# Mutating a nanobody against a MarR family regulator

The target is a MarR family transcriptional regulator from Novosphingobium.

Target sequence: MGKAGRAAGRFEVVMDNPFLNFPGYLLRRAASARLAQLAQYLEPLGVGVSEASILVLIGHNPGISQAECGRMLSIQRPNLNPVIHRFINRGLLVTTKGVGRVQCLRLSEEGSALVAQIEAVFAAQEERIYAAVPEHLRDDLVPVLRALWCP

Starting nanobody, numbered sequentially rather than by an antibody scheme: QVQLQESGGGLVQAGGSLRLSCAASGNTDNILIMGWYRQAPGKEREFVASIGDGGSTVYADSVKGRFTISRDNAKNTVYLQMNSLKPEDTAVYYCAVLQIGRSPSGPSGLYWGQGTQVTVSS

This is the structural model for those sequences.
Amino acid sequence: MGKAGRAAGRFEVVMDNPFLNFPGYLLRRAASARLAQLAQYLEPLGVGVSEASILVLIGHNPGISQAECGRMLSIQRPNLNPVIHRFINRGLLVTTKGVGRVQCLRLSEEGSALVAQIEAVFAAQEERIYAAVPEHLRDDLVPVLRALWCP
Amino acid sequence: QVQLQESGGGLVQAGGSLRLSCAASGNTDNILIMGWYRQAPGKEREFVASIGDGGSTVYADSVKGRFTISRDNAKNTVYLQMNSLKPEDTAVYYCAVLQIGRSPSGPSGLYWGQGTQVTVSS
Repeated sequence: MGKAGRAAGRFEVVMDNPFLNFPGYLLRRAASARLAQLAQYLEPLGVGVSEASILVLIGHNPGISQAECGRMLSIQRPNLNPVIHRFINRGLLVTTKGVGRVQCLRLSEEGSALVAQIEAVFAAQEERIYAAVPEHLRDDLVPVLRALWCP
Repeated sequence: QVQLQESGGGLVQAGGSLRLSCAASGNTDNILIMGWYRQAPGKEREFVASIGDGGSTVYADSVKGRFTISRDNAKNTVYLQMNSLKPEDTAVYYCAVLQIGRSPSGPSGLYWGQGTQVTVSS
């Protein structure tokens, strides 16, 4: 959240972090702060950020295989398998057999209710991100971030 | 503890309208999301709609275009305007809030109201 600038006729010595005007440093700090905030918002729902992303992805792609889910989220199989197993044991996912040994996933009704709560958190987080950006820069935010991600 | 008081339920003919209200009281610090869920007899509770403290909304596909959620942050009250009601909308409607306390000892959690019955006759 930026403060409205003070129009002062004086310059004061800043005895601080020399990186405050470096976009790379600021990008890392902003990303870290927003991720921490998202994790805080998700805590009462009993899921971490990675777990929430997995459930949302499955909700948008019913029947997705575990392998497809891992590829889309860049999560390696040893890290993904325990999470999927926990979701099944919690009654959040339903499995079916696909071709060969492929396991296909969809949300249960309980899982769908949880995903709706997660998506509400995601929407609130996005709203907070835009609120922190000066109004005249908001239409440029996504284009700038895309340029930095896909140079 | 936040306390939730729901009102506005009742019996209405198909095609009619109802407006549900839910007021939060007690410790209402930093209520991030307010929303509505419903549970029909013999079914699991399902999501209806939610609204964040900045006004962003999410709706279940089954109610889009017919239901409108709104929120008065000064009164800590959420509303659900239900139009074009159908018999399948018959359920107990529950208010829910997600609270994220500003301090580690502050109230955080997902809290539920007692529910209000909505019955839509054909």

Everything said here about structures and binding comes from computed predictions, not from measurements.

## CDR2 and the helix carrying the target's Glu127

What does p.Ser56Met do in the nanobody's CDR2? It makes a poorer predicted binder than the starting design. Ser56 rests against the target's Glu127 and hydrogen-bonds to it through both backbone and side chain. Methionine has no hydroxyl to offer that carboxylate, and the model finds no reliable way to dock the candidate.

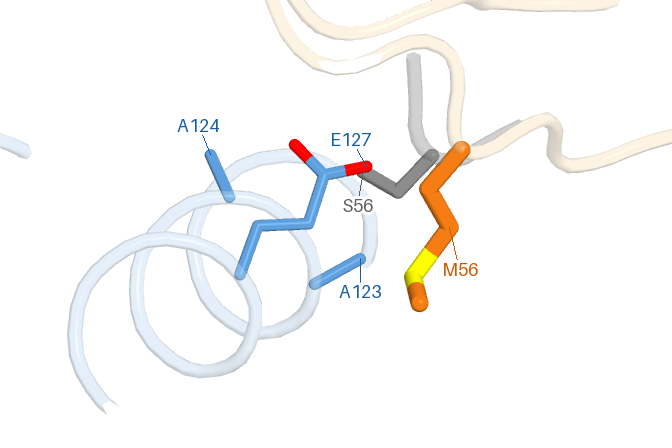
The site of p.Ser56Met, with the old side chain in gray, the new one in orange and target residues Ala123, Ala124 and Glu127 in blue. Only one of the repeated predictions is pictured each time, with dashes for its possible hydrogen bonds; the text follows the consensus of the predictions, so the two can differ.

How does p.Ser56Leu fare together with p.Leu32Gln in CDR1? The pair scores below the starting design. Leu32 originally lies against the target's Tyr41 and Ala124, so this candidate puts a polar group on a hydrophobic patch and a hydrophobic group beside an acid. Its placement becomes uncertain, and either mutation could be responsible.

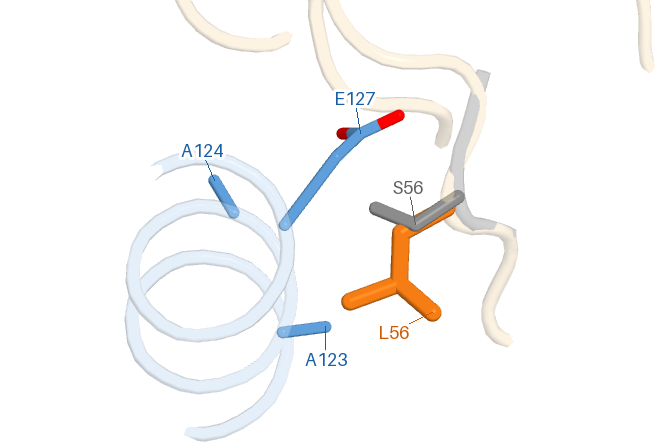
The p.Ser56Leu variant overlaid on the earlier pose, near target residues Ala123, Ala124 and Glu127.

And an aromatic ring, with p.Ser56Phe? This candidate is less likely to bind, by the model. No dependable pose emerges, plausibly because phenylalanine adds bulk while giving up serine's side-chain hydrogen bond to the target's Glu127.

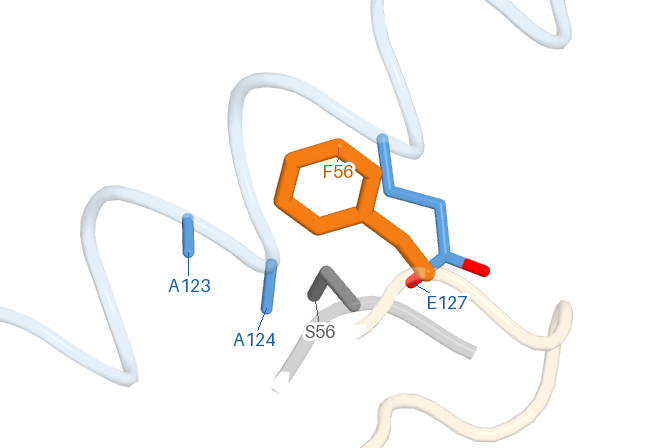
A close-up of p.Ser56Phe with the target's Ala123, Ala124 and Glu127.

What if p.Ser56Gly removes the side chain altogether? That is expected to hurt, and the docking is again unresolved. Glycine cannot crowd anything, so bulk alone does not account for the results here. The shared loss is the hydroxyl, although glycine may also loosen the loop.

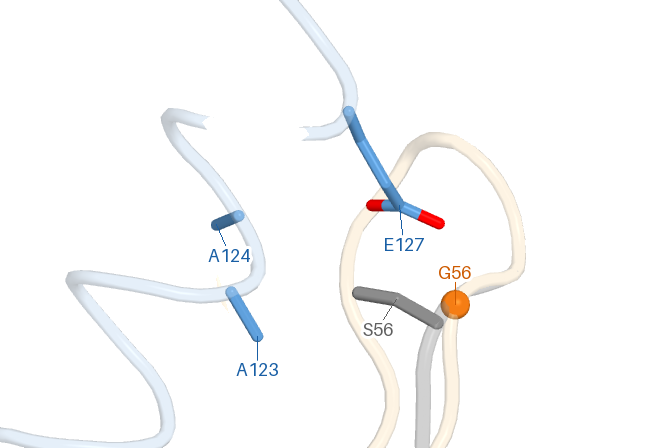
Target residues Ala123, Ala124 and Glu127 at the site of p.Ser56Gly.

What happens earlier in CDR2, with p.Ser50Lys? The candidate is inferior by the score. Ser50 only grazes the target's Ala120, and with lysine the model cannot settle on a complex. A long, charged side chain may be hard to accommodate against this small nonpolar residue.

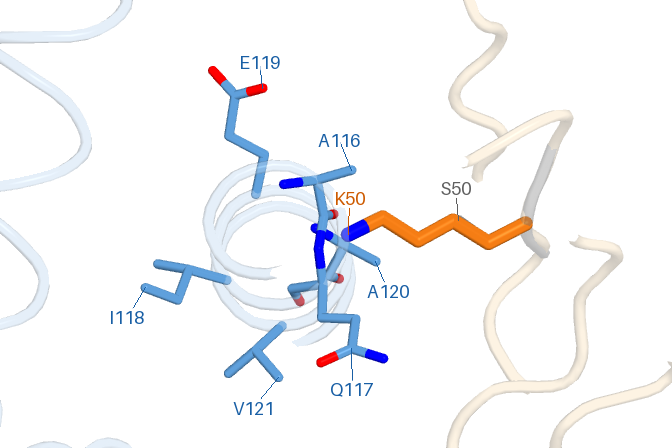
The p.Ser50Lys variant placed on the earlier pose, beside the target's Ala116 through Val121.

Where does p.Ser56Thr land? It scores about level with the starting design, which remains the running best. Threonine still touches the target's Glu127 and keeps a side-chain hydrogen bond to it, though the backbone bonds from binder positions 55 and 56 disappear. The nanobody's Tyr37 also picks up contact with the target's Ala113. The tolerance for threonine supports the idea that the hydroxyl matters.

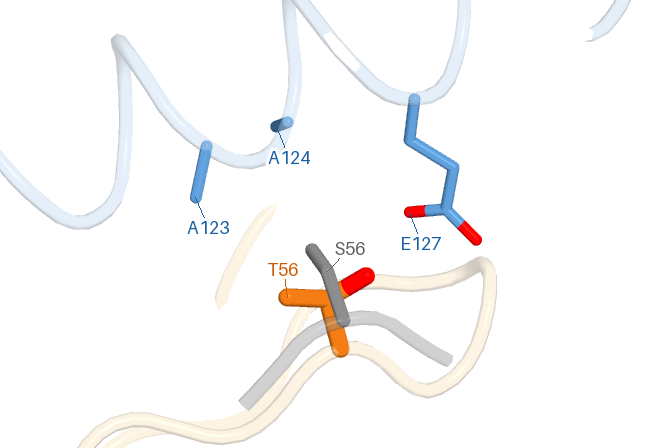
The mutation p.Ser56Thr shown with Ala123, Ala124 and Glu127 of the target.

## CDR3 near the target's Pro44, and the neighboring loops

What comes of p.Gly109Asn in CDR3? It gives a poorer predicted binder. Gly109 just brushes the target's Pro44, and the asparagine version has no trustworthy pose. So faint a contact explains little, but the loop may need glycine's small size or backbone freedom.

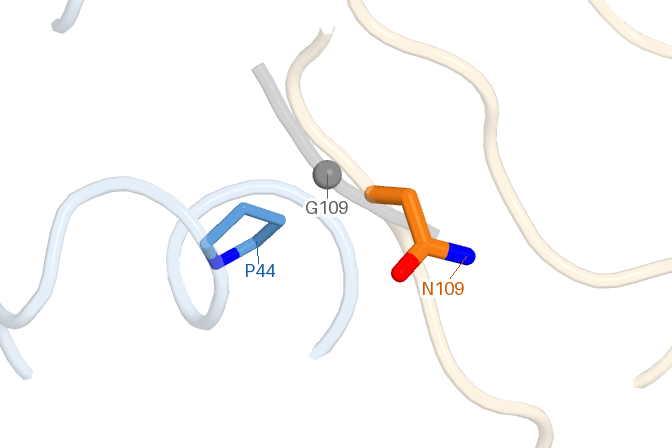
A close-up of p.Gly109Asn and the target's Pro44.

How about p.Pro107Lys, in the same loop? It scores above the starting design and becomes the running best. Neither proline nor lysine makes lasting contact with the target, but their neighbors shift. The nanobody's Gly101 gains a backbone hydrogen bond to the target's Gln40, and Ser108 settles against the target's Pro44 as Ile100 leaves it. Removing proline's constraint probably lets CDR3 rearrange.

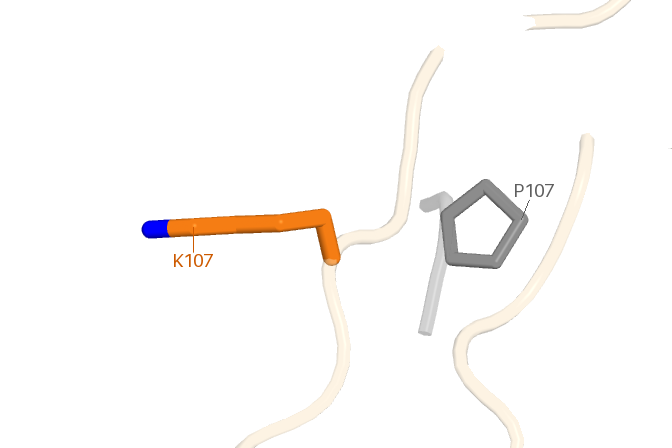
The site of p.Pro107Lys, with the old binder overlaid on the new pose and no target residue near enough to draw.

With Lys107 in place, what do p.Ile33Arg in CDR1 and p.Ser50Tyr in CDR2 do together? They leave the candidate far less likely to bind, by the model. Ile33 covers the target's Ala120 and Val121, and Ser50 skims that same alanine. No convincing complex forms. Charge on a nonpolar patch and crowding by tyrosine are both plausible causes, and this pairing cannot separate them.

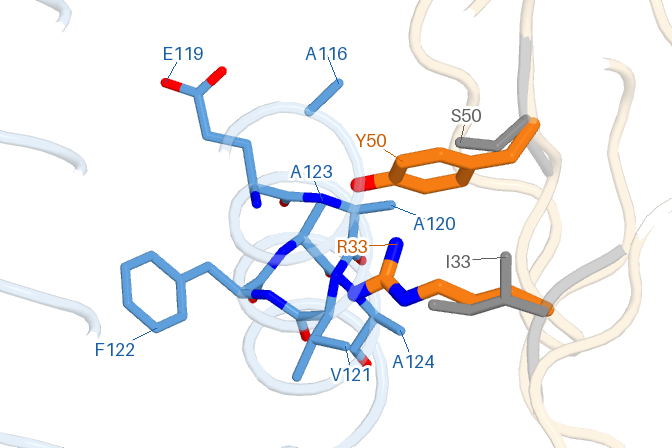
The p.Ile33Arg and p.Ser50Tyr variant laid onto the earlier pose, with target residues including Ala120 and Val121.

What about two smaller residues, through p.Ser50Gly and p.Ile100Val? This candidate is a better predicted binder, and both mutations join the running best. Gly50 gives up the faint touch on the target's Ala120, while Val100 keeps isoleucine's contact with the target's Tyr41 but drops the one with Gln40.

The gains appear elsewhere. The nanobody's Asn30 hydrogen-bonds to the target's Arg128, Leu32 reaches that arginine too, and framework Phe47 meets the target's Gln117. Trimming may let the surfaces seat more closely, though neither mutation can be credited alone.

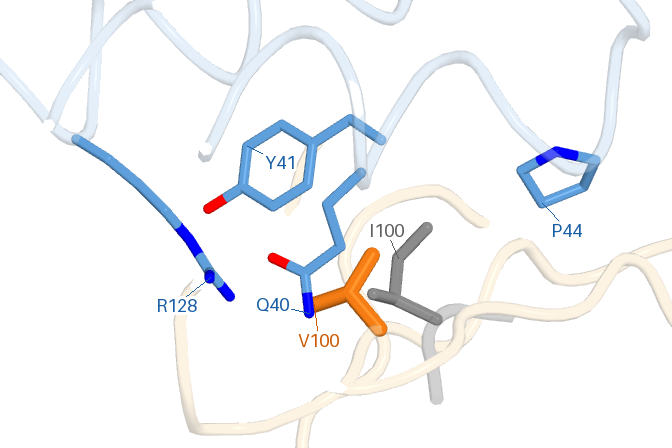
The site of p.Ile100Val with the target's Gln40, Tyr41, Pro44 and Arg128.

## CDR3 and the target's Gln40

What is the effect of p.Gly101Ser? It is expected to hurt relative to the running best. Gly101 hydrogen-bonds through its backbone to the target's Gln40, whereas serine makes only glancing contact there. The added hydroxyl brings no replacement bond.

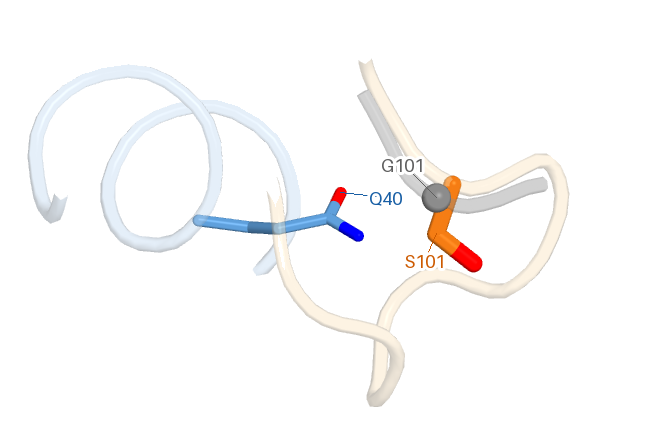
The mutation p.Gly101Ser beside the target's Gln40.

And p.Gly101Pro at the same position? It is superior by the score and is carried forward as the running best. Proline also loses the bond to the target's Gln40, but this time the nanobody's Pro104 gains a backbone hydrogen bond to that residue. The bond at position 101 is therefore dispensable. Proline's ring may hold the loop in a shape that presents other backbone groups, as serine apparently does not.

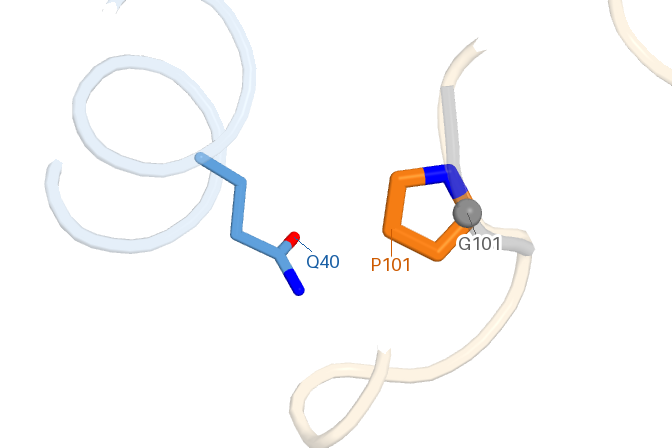
The mutation p.Gly101Pro beside the target's Gln40.

## CDR2 and CDR3 across both target helices

What follows from combining p.Asp53Thr with p.Gly109Lys? The candidate scores far below the running best. The nanobody's Asp53 forms a salt bridge with the target's Arg128, despite sitting near the like-charged Glu127. With both mutations, the nanobody docks differently: Thr53 grazes the target's Pro44, and position 109 moves from skimming Pro44 to skimming Glu110. Losing the salt bridge could explain this, but so could replacing Gly109, which already fared poorly as asparagine.

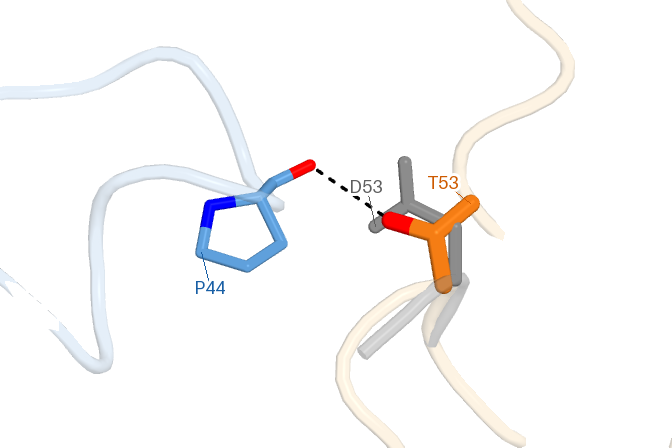
The site of p.Asp53Thr near the target's Pro44, with the old binder overlaid on the new pose.

How do p.Leu98Phe and p.Ser103Asp perform together in CDR3? They make a much poorer predicted binder. Leu98 sits against the target's Pro44, and the backbone of Ser103 hydrogen-bonds to the target's Gln40. The candidate cannot be placed with confidence. The ring may not fit, or the new charge may disturb the loop, and their separate effects are unknown.

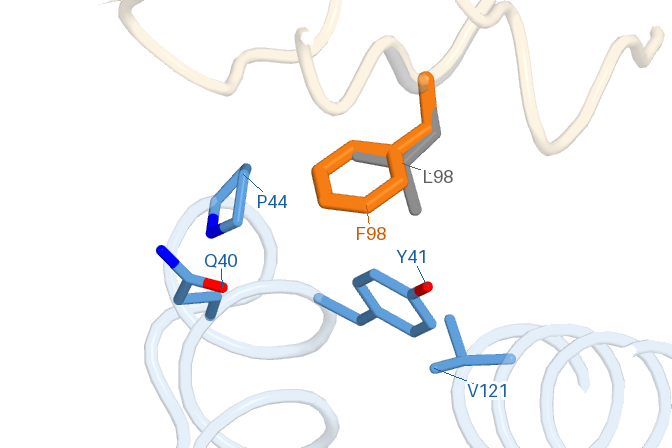
The p.Leu98Phe variant on the earlier pose, with target residues Gln40, Tyr41, Pro44 and Val121.

## CDR1 and CDR2 around the target's Glu127 and Arg128

What does p.Leu32Trp do to CDR1? It is expected to hurt a great deal. Leu32 nestles among the target's Tyr41, Ala124 and Arg128, and with tryptophan the model loses any clear docking arrangement. Both residues are hydrophobic, so size and shape are the likely problem.

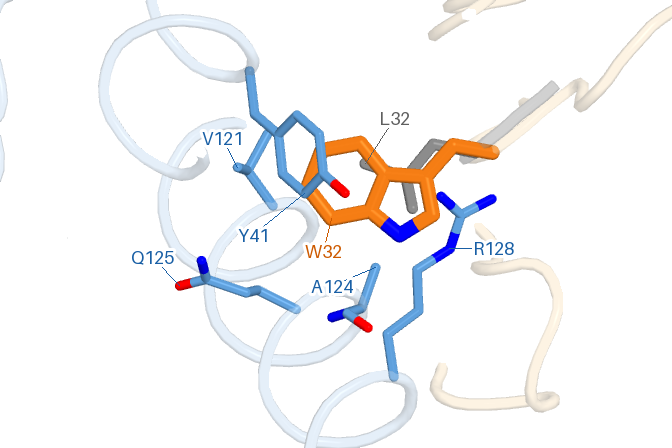
The p.Leu32Trp variant on the earlier pose, among target residues including Tyr41, Ala124 and Arg128.

How does a positive charge fare opposite the target's Glu127, with p.Ser56Arg? It is far inferior by the score. Arginine keeps the backbone hydrogen bond, replaces serine's side-chain bond with a salt bridge, and lies against the target's Ala123 and Glu127. These contacts look attractive and do not explain the drop. Taken together, the mutations at this position suggest a preference for a short hydroxyl side chain.

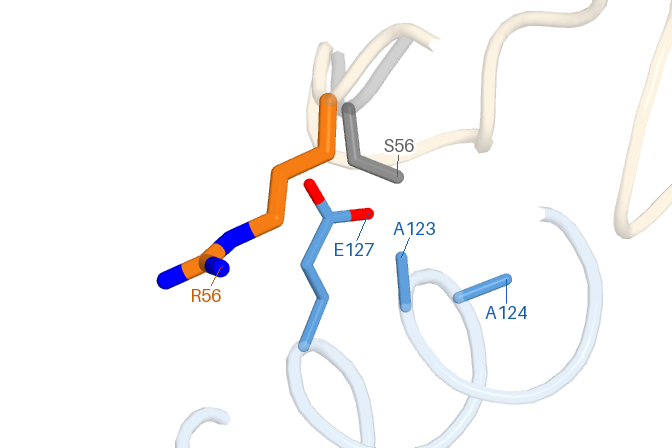
The mutation p.Ser56Arg with the target's Ala123, Ala124 and Glu127.

What happens with p.Asn30Ala in CDR1? By the model, binding becomes much less likely. Alanine cannot make asparagine's hydrogen bond to the target's Arg128 and has no persistent contact of its own. Binder residues Leu32, Phe47 and Val58 also lose their contacts with the target's Arg128, Gln117 and Ala116, respectively, while Val100 regains Gln40. Asn30 thus seems to help position the whole nanobody.

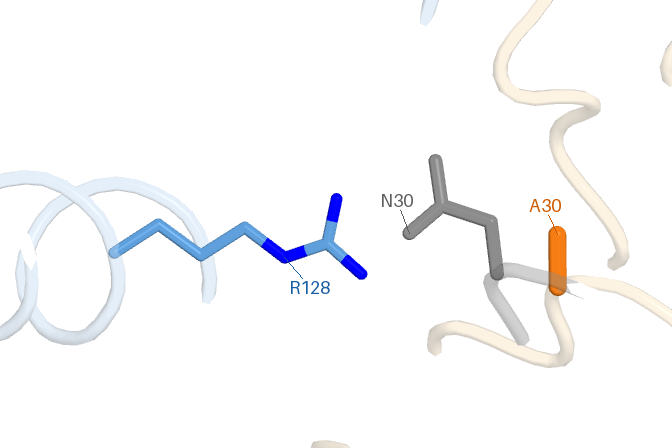
The site of p.Asn30Ala next to the target's Arg128.

## What the target wants from a binder

The best design overall carries p.Ser50Gly, p.Ile100Val, p.Gly101Pro and p.Pro107Lys. It is a far better predicted binder than the starting nanobody, and its interface is modelled with confidence.

Final sequence: QVQLQESGGGLVQAGGSLRLSCAASGNTDNILIMGWYRQAPGKEREFVAGIGDGGSTVYADSVKGRFTISRDNAKNTVYLQMNSLKPEDTAVYYCAVLQVPRSPSGKSGLYWGQGTQVTVSS

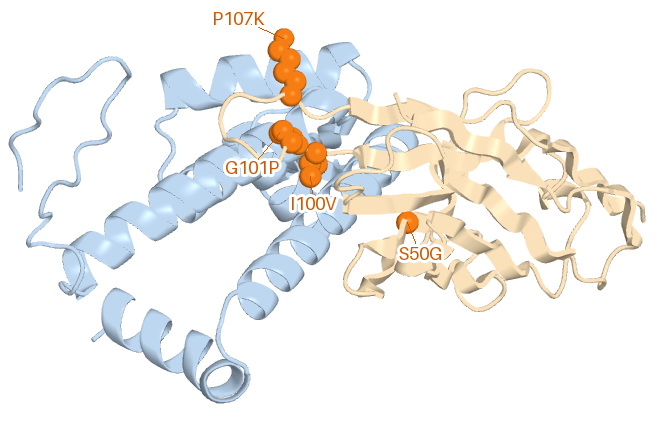
The whole final complex, with the target in pale blue, the binder in pale orange and side chains that differ from the start as orange spheres.

At the target's Glu127 and Arg128, the predictions favor compact polar partners. Binder position 56 suits serine or threonine for bonding to the glutamate, alongside the backbone of Gly54. The arginine takes a hydrogen bond from Asn30 and a salt bridge from Asp53, although the aspartate is never tested alone.

On the target's nonpolar surface, the models favor medium-sized aliphatic side chains. Binder residues Leu32 and Ile33 cover Tyr41, Ala120, Val121 and Ala124, while Leu98 meets Pro44 and Val100 meets Tyr41. The nanobody's Tyr37, Phe47 and Val58 extend the interface around the target's Ala116 and Gln117, but remain untested.

At the target's Gln40, loop shape appears to matter most. With Pro101 and Lys107 in CDR3, the backbones of binder residues Ser103, Pro104 and Gly106 hydrogen-bond to the glutamine, and Ser108 bonds to its backbone.

The predictions argue against large side chains at binder position 50, tryptophan at 32, removing the amide at 30 and replacing Gly109. They also disfavor giving up the hydroxyl at 56, even in exchange for a salt bridge.